An antibody Fv against the sulfurtransferase subunit TusD

The binder covers a patch of helices, loops and strands on TusD, a sulfurtransferase complex subunit from Pseudomonadota. The surface mixes acidic side chains with histidines and a few basic and aliphatic residues. All structures and outcomes described here are computed, and none has been tested by experiment.

The target sequence is: MKYSIVINHSANQSDSPSTALAFAKELIHQKHQIYRVFLYQQAVELANEYQQLATDEEDISTQWRLFSEEHNLDVVVCIAAALRRGVVDKNEAERYTKNGNNCTEHFELAGLGQLIDAVVQSDRVISF

The starting Fv is: VH: EVQLQQSGPELEKPGASVKISCMASGYDFTKYQMNWVKQSNGKSLEWIGNILPKDEYIRYNQKFKDKATLTVDKSSSTAYMQLKSLTSEDSAVYYCARIPLGRYLEDNNGYWGQGTSVTVSS VL: DIVMTQSPATLSVTPGDRVSLSCRASQSVLTRLHWYQQKSHESPRLLIKYATESVIPSRFSGSGSGSDFTLSINSVEPEDVGVYYCQNIKSDPMTFGSGTKLEIK

The two are predicted to dock like this:
């Protein structure tokens, strides 16, 4: 089956990112397809590469980045939510004259059209 | 040093099957997708699919899903591609390849096998 | 499927020329595009990863993002003869372009 995943909460806010990762890994184990992972609202913080955790903290953001690269997942970050929260890629940093960029290169900043497309194209959409 | 060593040339009859091997060395075989690519008559390369040995998850180009079967043997660090129901259109050079996907993997370079020629006779 | 369109199909040049090879994707691949060189009787060799990152210091450079990409050769040498391919690595199938054959006049 073809699935898309929506994540709405940051790792600091809840276990949603960890639960979503476990679900995504189980989808792979069961030989399902992941069409798109959409990071919405506070979950855009998962794409912030400038985060520095204490050495004894679980780094779910790094786990998501590695998993996404291993499986070449299409991970989309809601651009409005990202910009509002200071998460920018190279293009948006240049457009808004920012002094750098911090968005994970494997993830794409894009609008809600990508979520709509995921809903149309997927057999199931699971929100966390 | 990363090396991908493929099995030798194959000559087969129409309707037969062939299994091509790709032995990997010089890296952690389980961490990286192994890709398979077809090149016929010096034309454009066609991506067949890949497999991640860690979890044996397979992605196929839909064009090849009923033609090719991808497997791995983690104990020998070897990837396999089986082609079934061979026709003359399957005559080509087939490559295994590690294609870089991002920076969080420790080694994000590309490596290609030497290619395996498959010829399907009339 | 994302269609990768390369132009020109064949490029005949004089040693020392600066040349540019075009690759156009039918939809955005961001910077997730690789360039390869394939010489006669050899496997493809990765030249540029992620549109702009040279694998080895060389006369080859890549530019572009989204759907329009260029491979540039600063000063062509006879050893550069071969076929050059672009590849979409953003989404499955990870399609290749049809190639540009580079030859010396």
């Amino acid at each position: 089956m073809k699935y898309s995943i929506v994540i709405n909460h940051s790792a600091n806010q809840s276990d949603s990112p960890s639960t979503a990762l476990a679900f995504a890994k189980e989808l792979i184990h069961q030989k399902h397809q992941i069409y798109r992972v959409f990071l919405y609202q506070q979950a855009v913080e998962l794409a912030n590469e400038y985060q520095q955790l204490a050495t004894d903290e679980e780094d779910i953001s790094t786990q998501w980045r590695l998993f996404s690269e291993e499986h070449n997942l299409d991970v989309v970050v809601c651009i409005a939510a990202a910009l509002r929260r200071g998460v920018v890629d190279k293009n948006e940093a240049e457009r808004y004259t920012k002094n750098g960029n911090n968005c994970t290169e494997h993830f794409e900043l894009a609008g809600l059209g990508q979520l709509i497309d995921a809903v149309v194209q997927s057999d199931r959409v699971i929100s966390f | 040093e990363v090396q991908l060593q493929q099995s030798g040339p194959e000559l087969e009859k129409p309707g037969a099957s062939v299994k091509i091997s790709c032995m990997a060395s010089g890296y952690d075989f389980t961490k990286y997708q192994m890709n398979w690519v077809k090149q016929s008559n010096g034309k454009s390369l066609e991506w067949i699919g890949n497999i991640l040995p860690k979890d044996e998850y397979i992605r196929y180009n839909q064009k090849f899903k009923d033609k090719a079967t991808l497997t791995v043997d983690k104990s020998s660090s070897t990837a396999y591609m089986q082609l079934k129901s061979l026709t003359s259109e399957d005559s080509a050079v087939y490559y295994c390849a590690r294609i870089p996907l991002g920076r969080y993997l420790e080694d994000n370079n590309g490596y290609w096998g030497q290619g395996t020629s498959v010829t399907v006779s009339s | 499927d994302i269609v990768m369109t390369q132009s020109p199909a064949t490029l005949s040049v004089t040693p020392g020329d600066r040349v540019s090879l075009s690759c156009r994707a039918s939809q955005s691949v961001l910077t997730r595009l690789h360039w390869y060189q394939q010489k006669s009787h050899e496997s493809p060799r990765l030249l540029i990863k992620y549109a702009t990152e040279s694998v080895i210091p060389s006369r080859f450079s890549g530019s572009g993002s989204g759907s329009d990409f260029t491979l540039s050769i600063n000063s062509v040498e006879p050893e550069d003869v071969g076929v050059y391919y672009c590849q979409n690595i953003k989404s499955d199938p990870m399609t290749f372009g049809s190639g540009t054959k580079l030859e010396i006049k």

Numbering is sequential along each chain. Binder residues are marked VH or VL, and all others belong to TusD. Each step mutates the template, the best design so far.

The first step makes VH E56->D, and this binder is predicted to hold the target about as well as the template. Either acid only grazes K31, so chain length probably matters little here. VH Y104 loses a hydrogen bond to R65 at no evident cost, and the template stays.

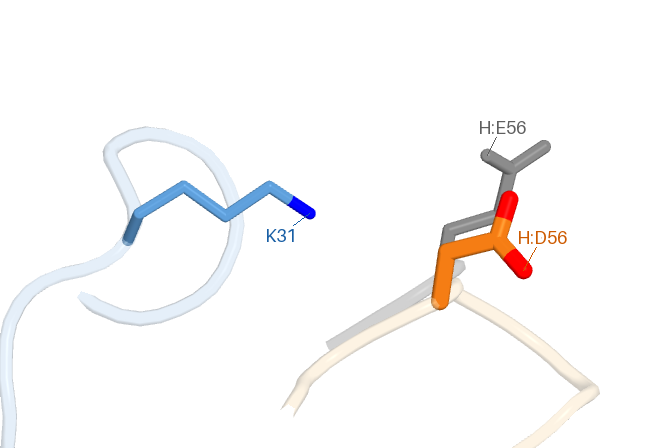
VH E56->D beside K31, with the old side chain gray, the new one orange and target residues blue. Throughout, dashed lines are the polar contacts of just the one model drawn; only those that persist from model to model count as bonds in the text.

Once VH L105->E is made, the predicted interaction is severely undermined. This CDR-H3 leucine rests against L66 and bonds to E69 through its backbone, whereas glutamate only brushes E69. VH R59, VH R103 and VH Y104 also lose hydrogen bonds. The likely cause is the exchange of a hydrophobic contact for a negative charge beside an acidic helix.

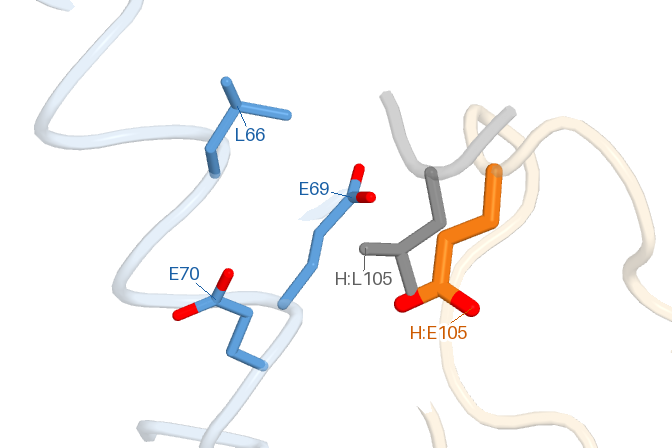
VH L105->E with target L66, E69 and E70.

With VH D55->E and VL I89->T, the modelled association deteriorates sharply. In the template, the CDR-H2 aspartate hydrogen-bonds to H71 and the backbone of the CDR-L3 isoleucine to N72. The variant cannot be placed reliably, and the loss cannot be assigned to either mutation.

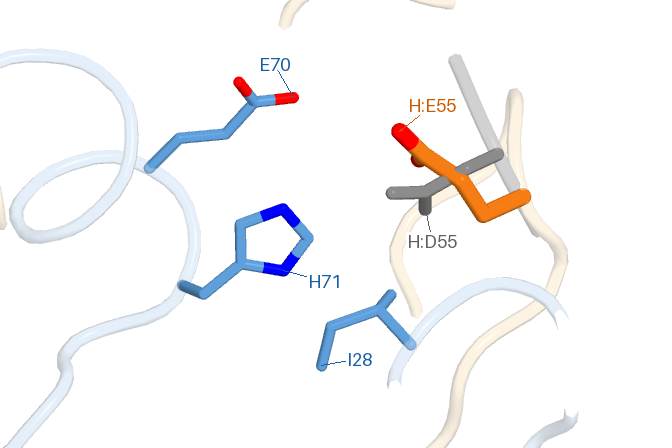
VH D55->E with target I28, E70 and H71.

The binder bearing VH D55->L is predicted to bind far worse than the template. Its placement is uncertain, but leucine cannot form the side-chain hydrogen bond to H71, which suggests that this polar contact matters.

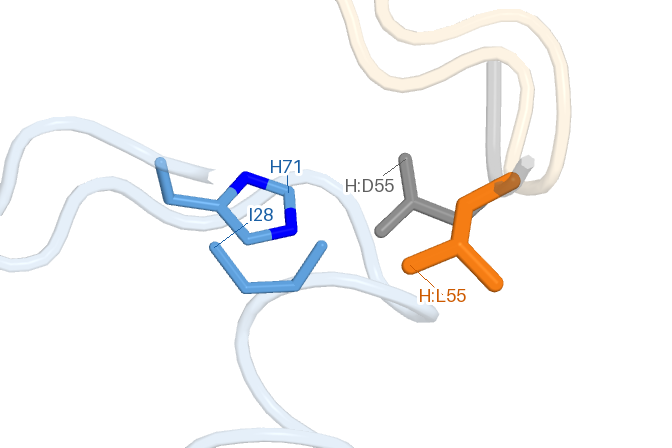
VH D55->L laid onto the template's pose, with target I28 and H71.

Once VH L105->D is made, the computed interaction is greatly weakened. No dependable binding geometry emerges. Both acids have now fared badly here, consistent with lost packing against L66 and repulsion from E69.

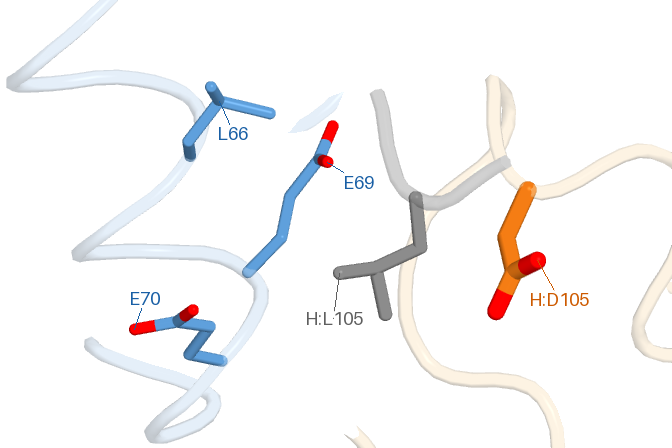
VH L105->D with target L66, E69 and E70.

With VH R103->L and VH Y104->P, the predicted association falls off steeply. The arginine forms a salt bridge with E105, the tyrosine lies against E49, R65 and E69, and both backbones bond to E69. The variant has no trustworthy pose. Leucine removes the charge, while proline removes the aromatic ring and a backbone donor, so either could be responsible.

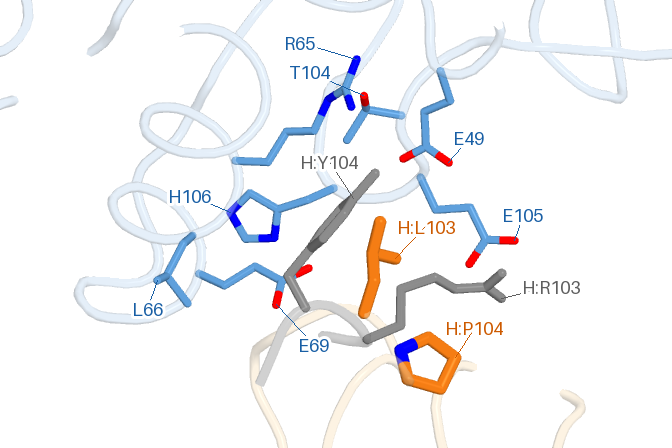
VH R103->L and VH Y104->P laid onto the template's pose, near target E49, R65, E69 and E105.

The binder bearing VL L30->R and VL I89->H is predicted to bind better than the template. In CDR-L1, leucine merely rests on E108. Arginine keeps that contact, forms salt bridges with D74 and E108, and hydrogen-bonds to Q114, although it approaches the positive R36. The histidine only skims N72, losing the earlier backbone bond. Charge pairing is the more plausible source of the gain, but neither mutation is tested alone. Both are carried forward.

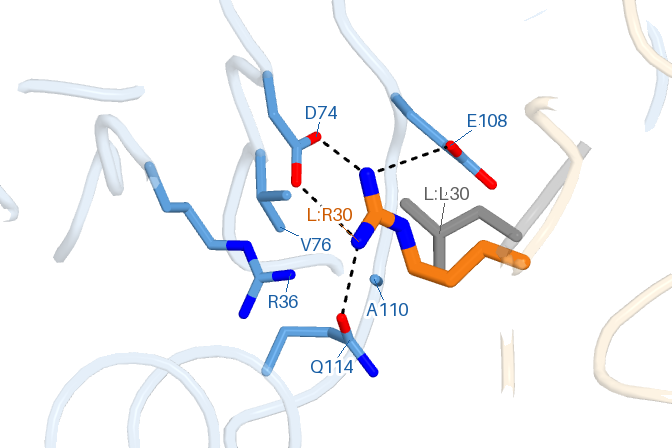
VL L30->R near target R36, D74, E108 and Q114, with the earlier binder laid onto the variant's pose.

Once VH Q33->Y and VL R32->M are made, the modelled interaction is badly undermined. Tyrosine keeps the glutamine's contact with H71 and adds a hydrogen bond, but VH L52 and VH D55 lose their hold on that histidine. Methionine gives up the arginine's hydrogen bond to N72 and salt bridge with D74. Crowding around H71 and the lost charge pair may both contribute.

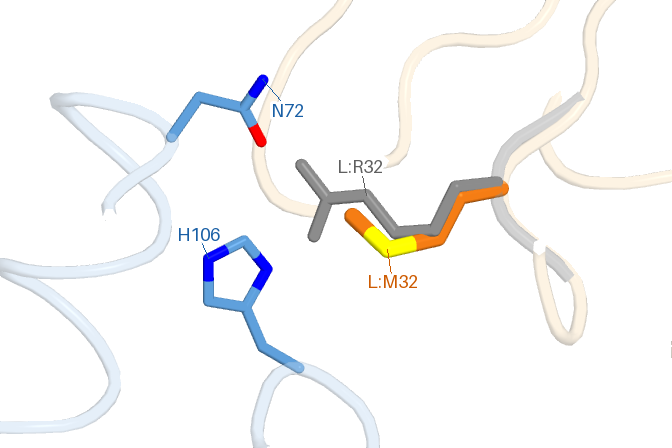
VL R32->M near target N72 and H106, with the earlier binder laid onto the variant's pose.

With VH K54->R and VH G102->R, the computed association deteriorates greatly. VH R54 retains the salt bridge with E70 but not the lysine's packing. VH R102 leans on E69, which glycine hardly reaches. Meanwhile VH Q33 and VH R59 lose contacts with H71, and VH L101 its bond to H106, losses that may outweigh the new contact.

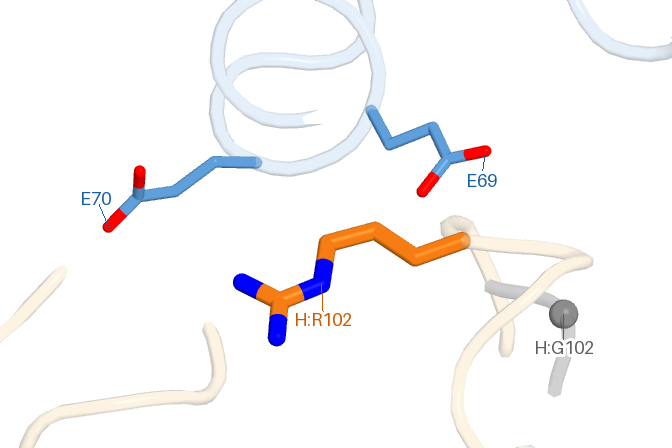
VH G102->R near target E69 and E70, with the earlier binder laid onto the variant's pose.

The binder bearing VH K54->R and VH R103->K is expected to bind about as well as the template. Both mutations conserve positive charge, and the respective salt bridges with E70 and E105 survive. New CDR-H2 contacts with I28 and K31 may offset losses elsewhere, including the bridge from VL R30 to D74. Neither mutation is kept.

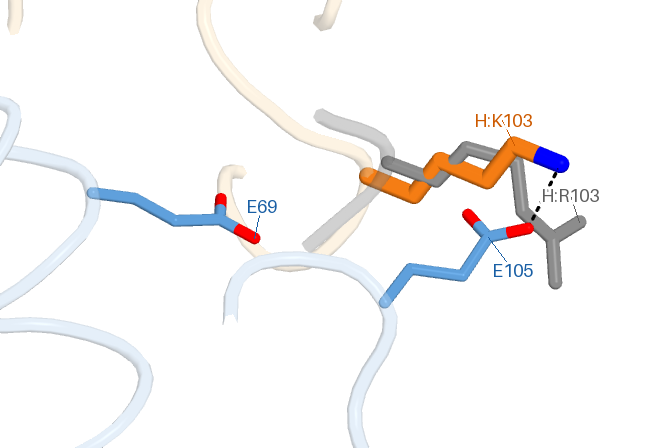
VH R103->K with target E69 and E105.

Once VH D55->T and VH R103->K are made, the predicted interaction is much weaker. The complex is too uncertain for its contacts to be read. Because the lysine is tolerated in the preceding step, suspicion falls on threonine, which may not reproduce the aspartate's bond to H71.

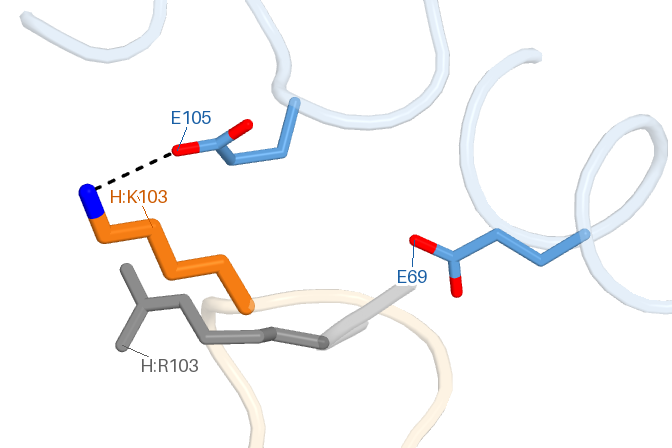
VH R103->K beside target E69 and E105.

With VH I99->S and VH G102->R, the modelled association improves. Neither side chain at VH 99 touches the target consistently. VH R102 now lies against E105 rather than E69, and VL H89 gains a hydrogen bond to N72. A positive residue plausibly suits these acidic surroundings, yet the same arginine fares badly alongside VH K54->R. Serine might help the loop accommodate it, though the contacts do not establish this. Both mutations enter the template.

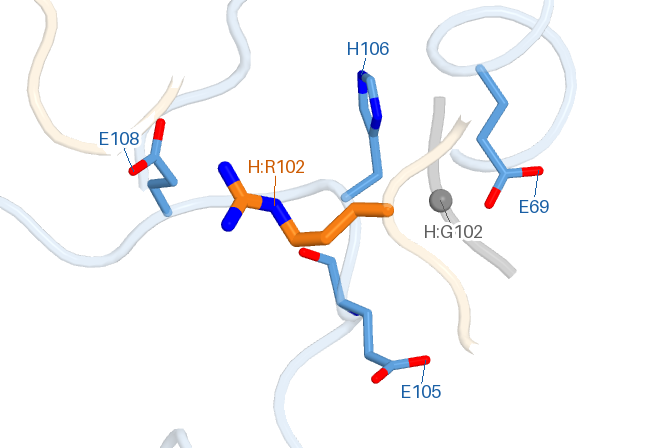
VH G102->R with target E69, E105, H106 and E108.

The binder bearing VH R103->K alone is predicted to bind better than this template. Arginine here lies against E69 and forms a salt bridge with it, while lysine instead bonds through its backbone to R65 and E69. VH R102 gains a backbone bond to E69 and VH Y104 settles against L66 and E69, although VL R32 loses its bridge to D74. The benefit may come from a better-seated loop and depend on context, since this lysine brings no gain when paired with VH K54->R in the earlier template. The mutation is kept.

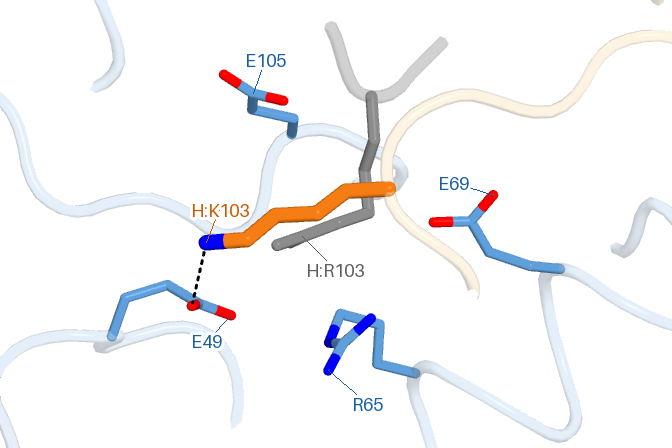
VH R103->K with target E49, R65, E69 and E105.

Once VH Y57->I is made, the computed interaction is strongly undermined. The CDR-H2 tyrosine spans I28, K31, H32 and H71 and hydrogen-bonds to the backbone of H32. Isoleucine reaches only I28 and H71, the binder shifts, and VH R102 and VH K103 lose their backbone bonds. The broad ring and its hydroxyl appear to help fix the orientation of the Fv.

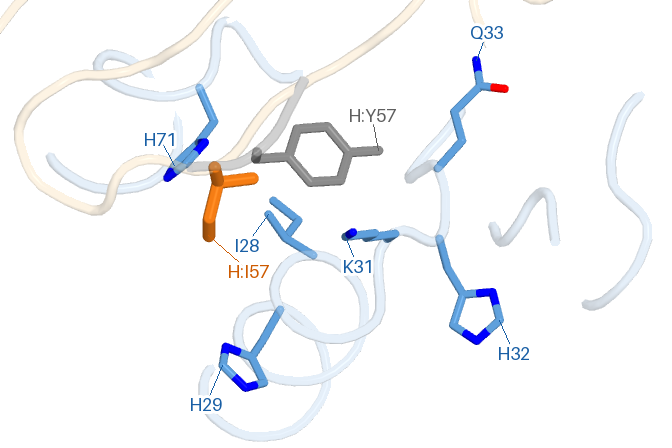
VH Y57->I with target I28, K31, H32 and H71.

The best design carries VH I99->S, VH G102->R, VH R103->K, VL L30->R and VL I89->H. Its interface is confidently modelled, and it is predicted to bind far better than the starting Fv.

Its sequence is: VH: EVQLQQSGPELEKPGASVKISCMASGYDFTKYQMNWVKQSNGKSLEWIGNILPKDEYIRYNQKFKDKATLTVDKSSSTAYMQLKSLTSEDSAVYYCARSPLRKYLEDNNGYWGQGTSVTVSS VL: DIVMTQSPATLSVTPGDRVSLSCRASQSVRTRLHWYQQKSHESPRLLIKYATESVIPSRFSGSGSGSDFTLSINSVEPEDVGVYYCQNHKSDPMTFGSGTKLEIK

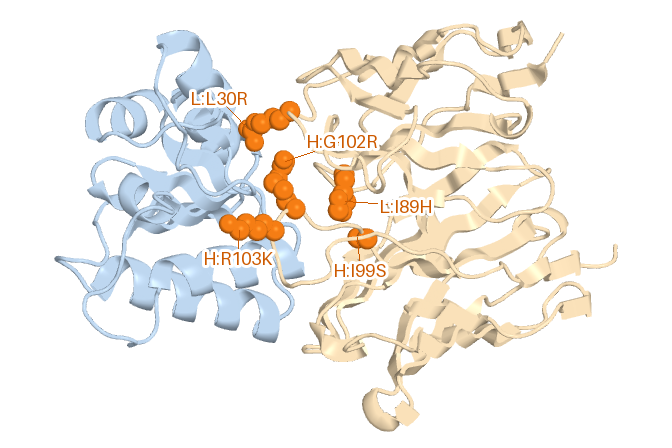
The final complex, with TusD pale blue, the binder pale orange and the mutated side chains as orange spheres.

The predictions favor a binder that surrounds H71 with CDR-H2, using aspartate at VH 55 for a hydrogen bond and tyrosine at VH 57 for broad packing. They favor basic side chains opposite the target's acids, with VH 54 facing E70 and arginine at VL 30 facing D74 and E108, while VL R32 supplies hydrogen bonds around N72. CDR-H3 does best with its backbone bonded to R65 and E69, in a loop combining VH S99, VH R102, VH K103 and VH Y104, though several of these preferences rest on paired mutations. The predictions disfavor acids at VH 105, replacement of VH D55 and loss of the ring at VH 57. Less certainly, they also argue against proline at VH 104, added bulk at VH 33, and uncharged residues at VH 103 or VL 32.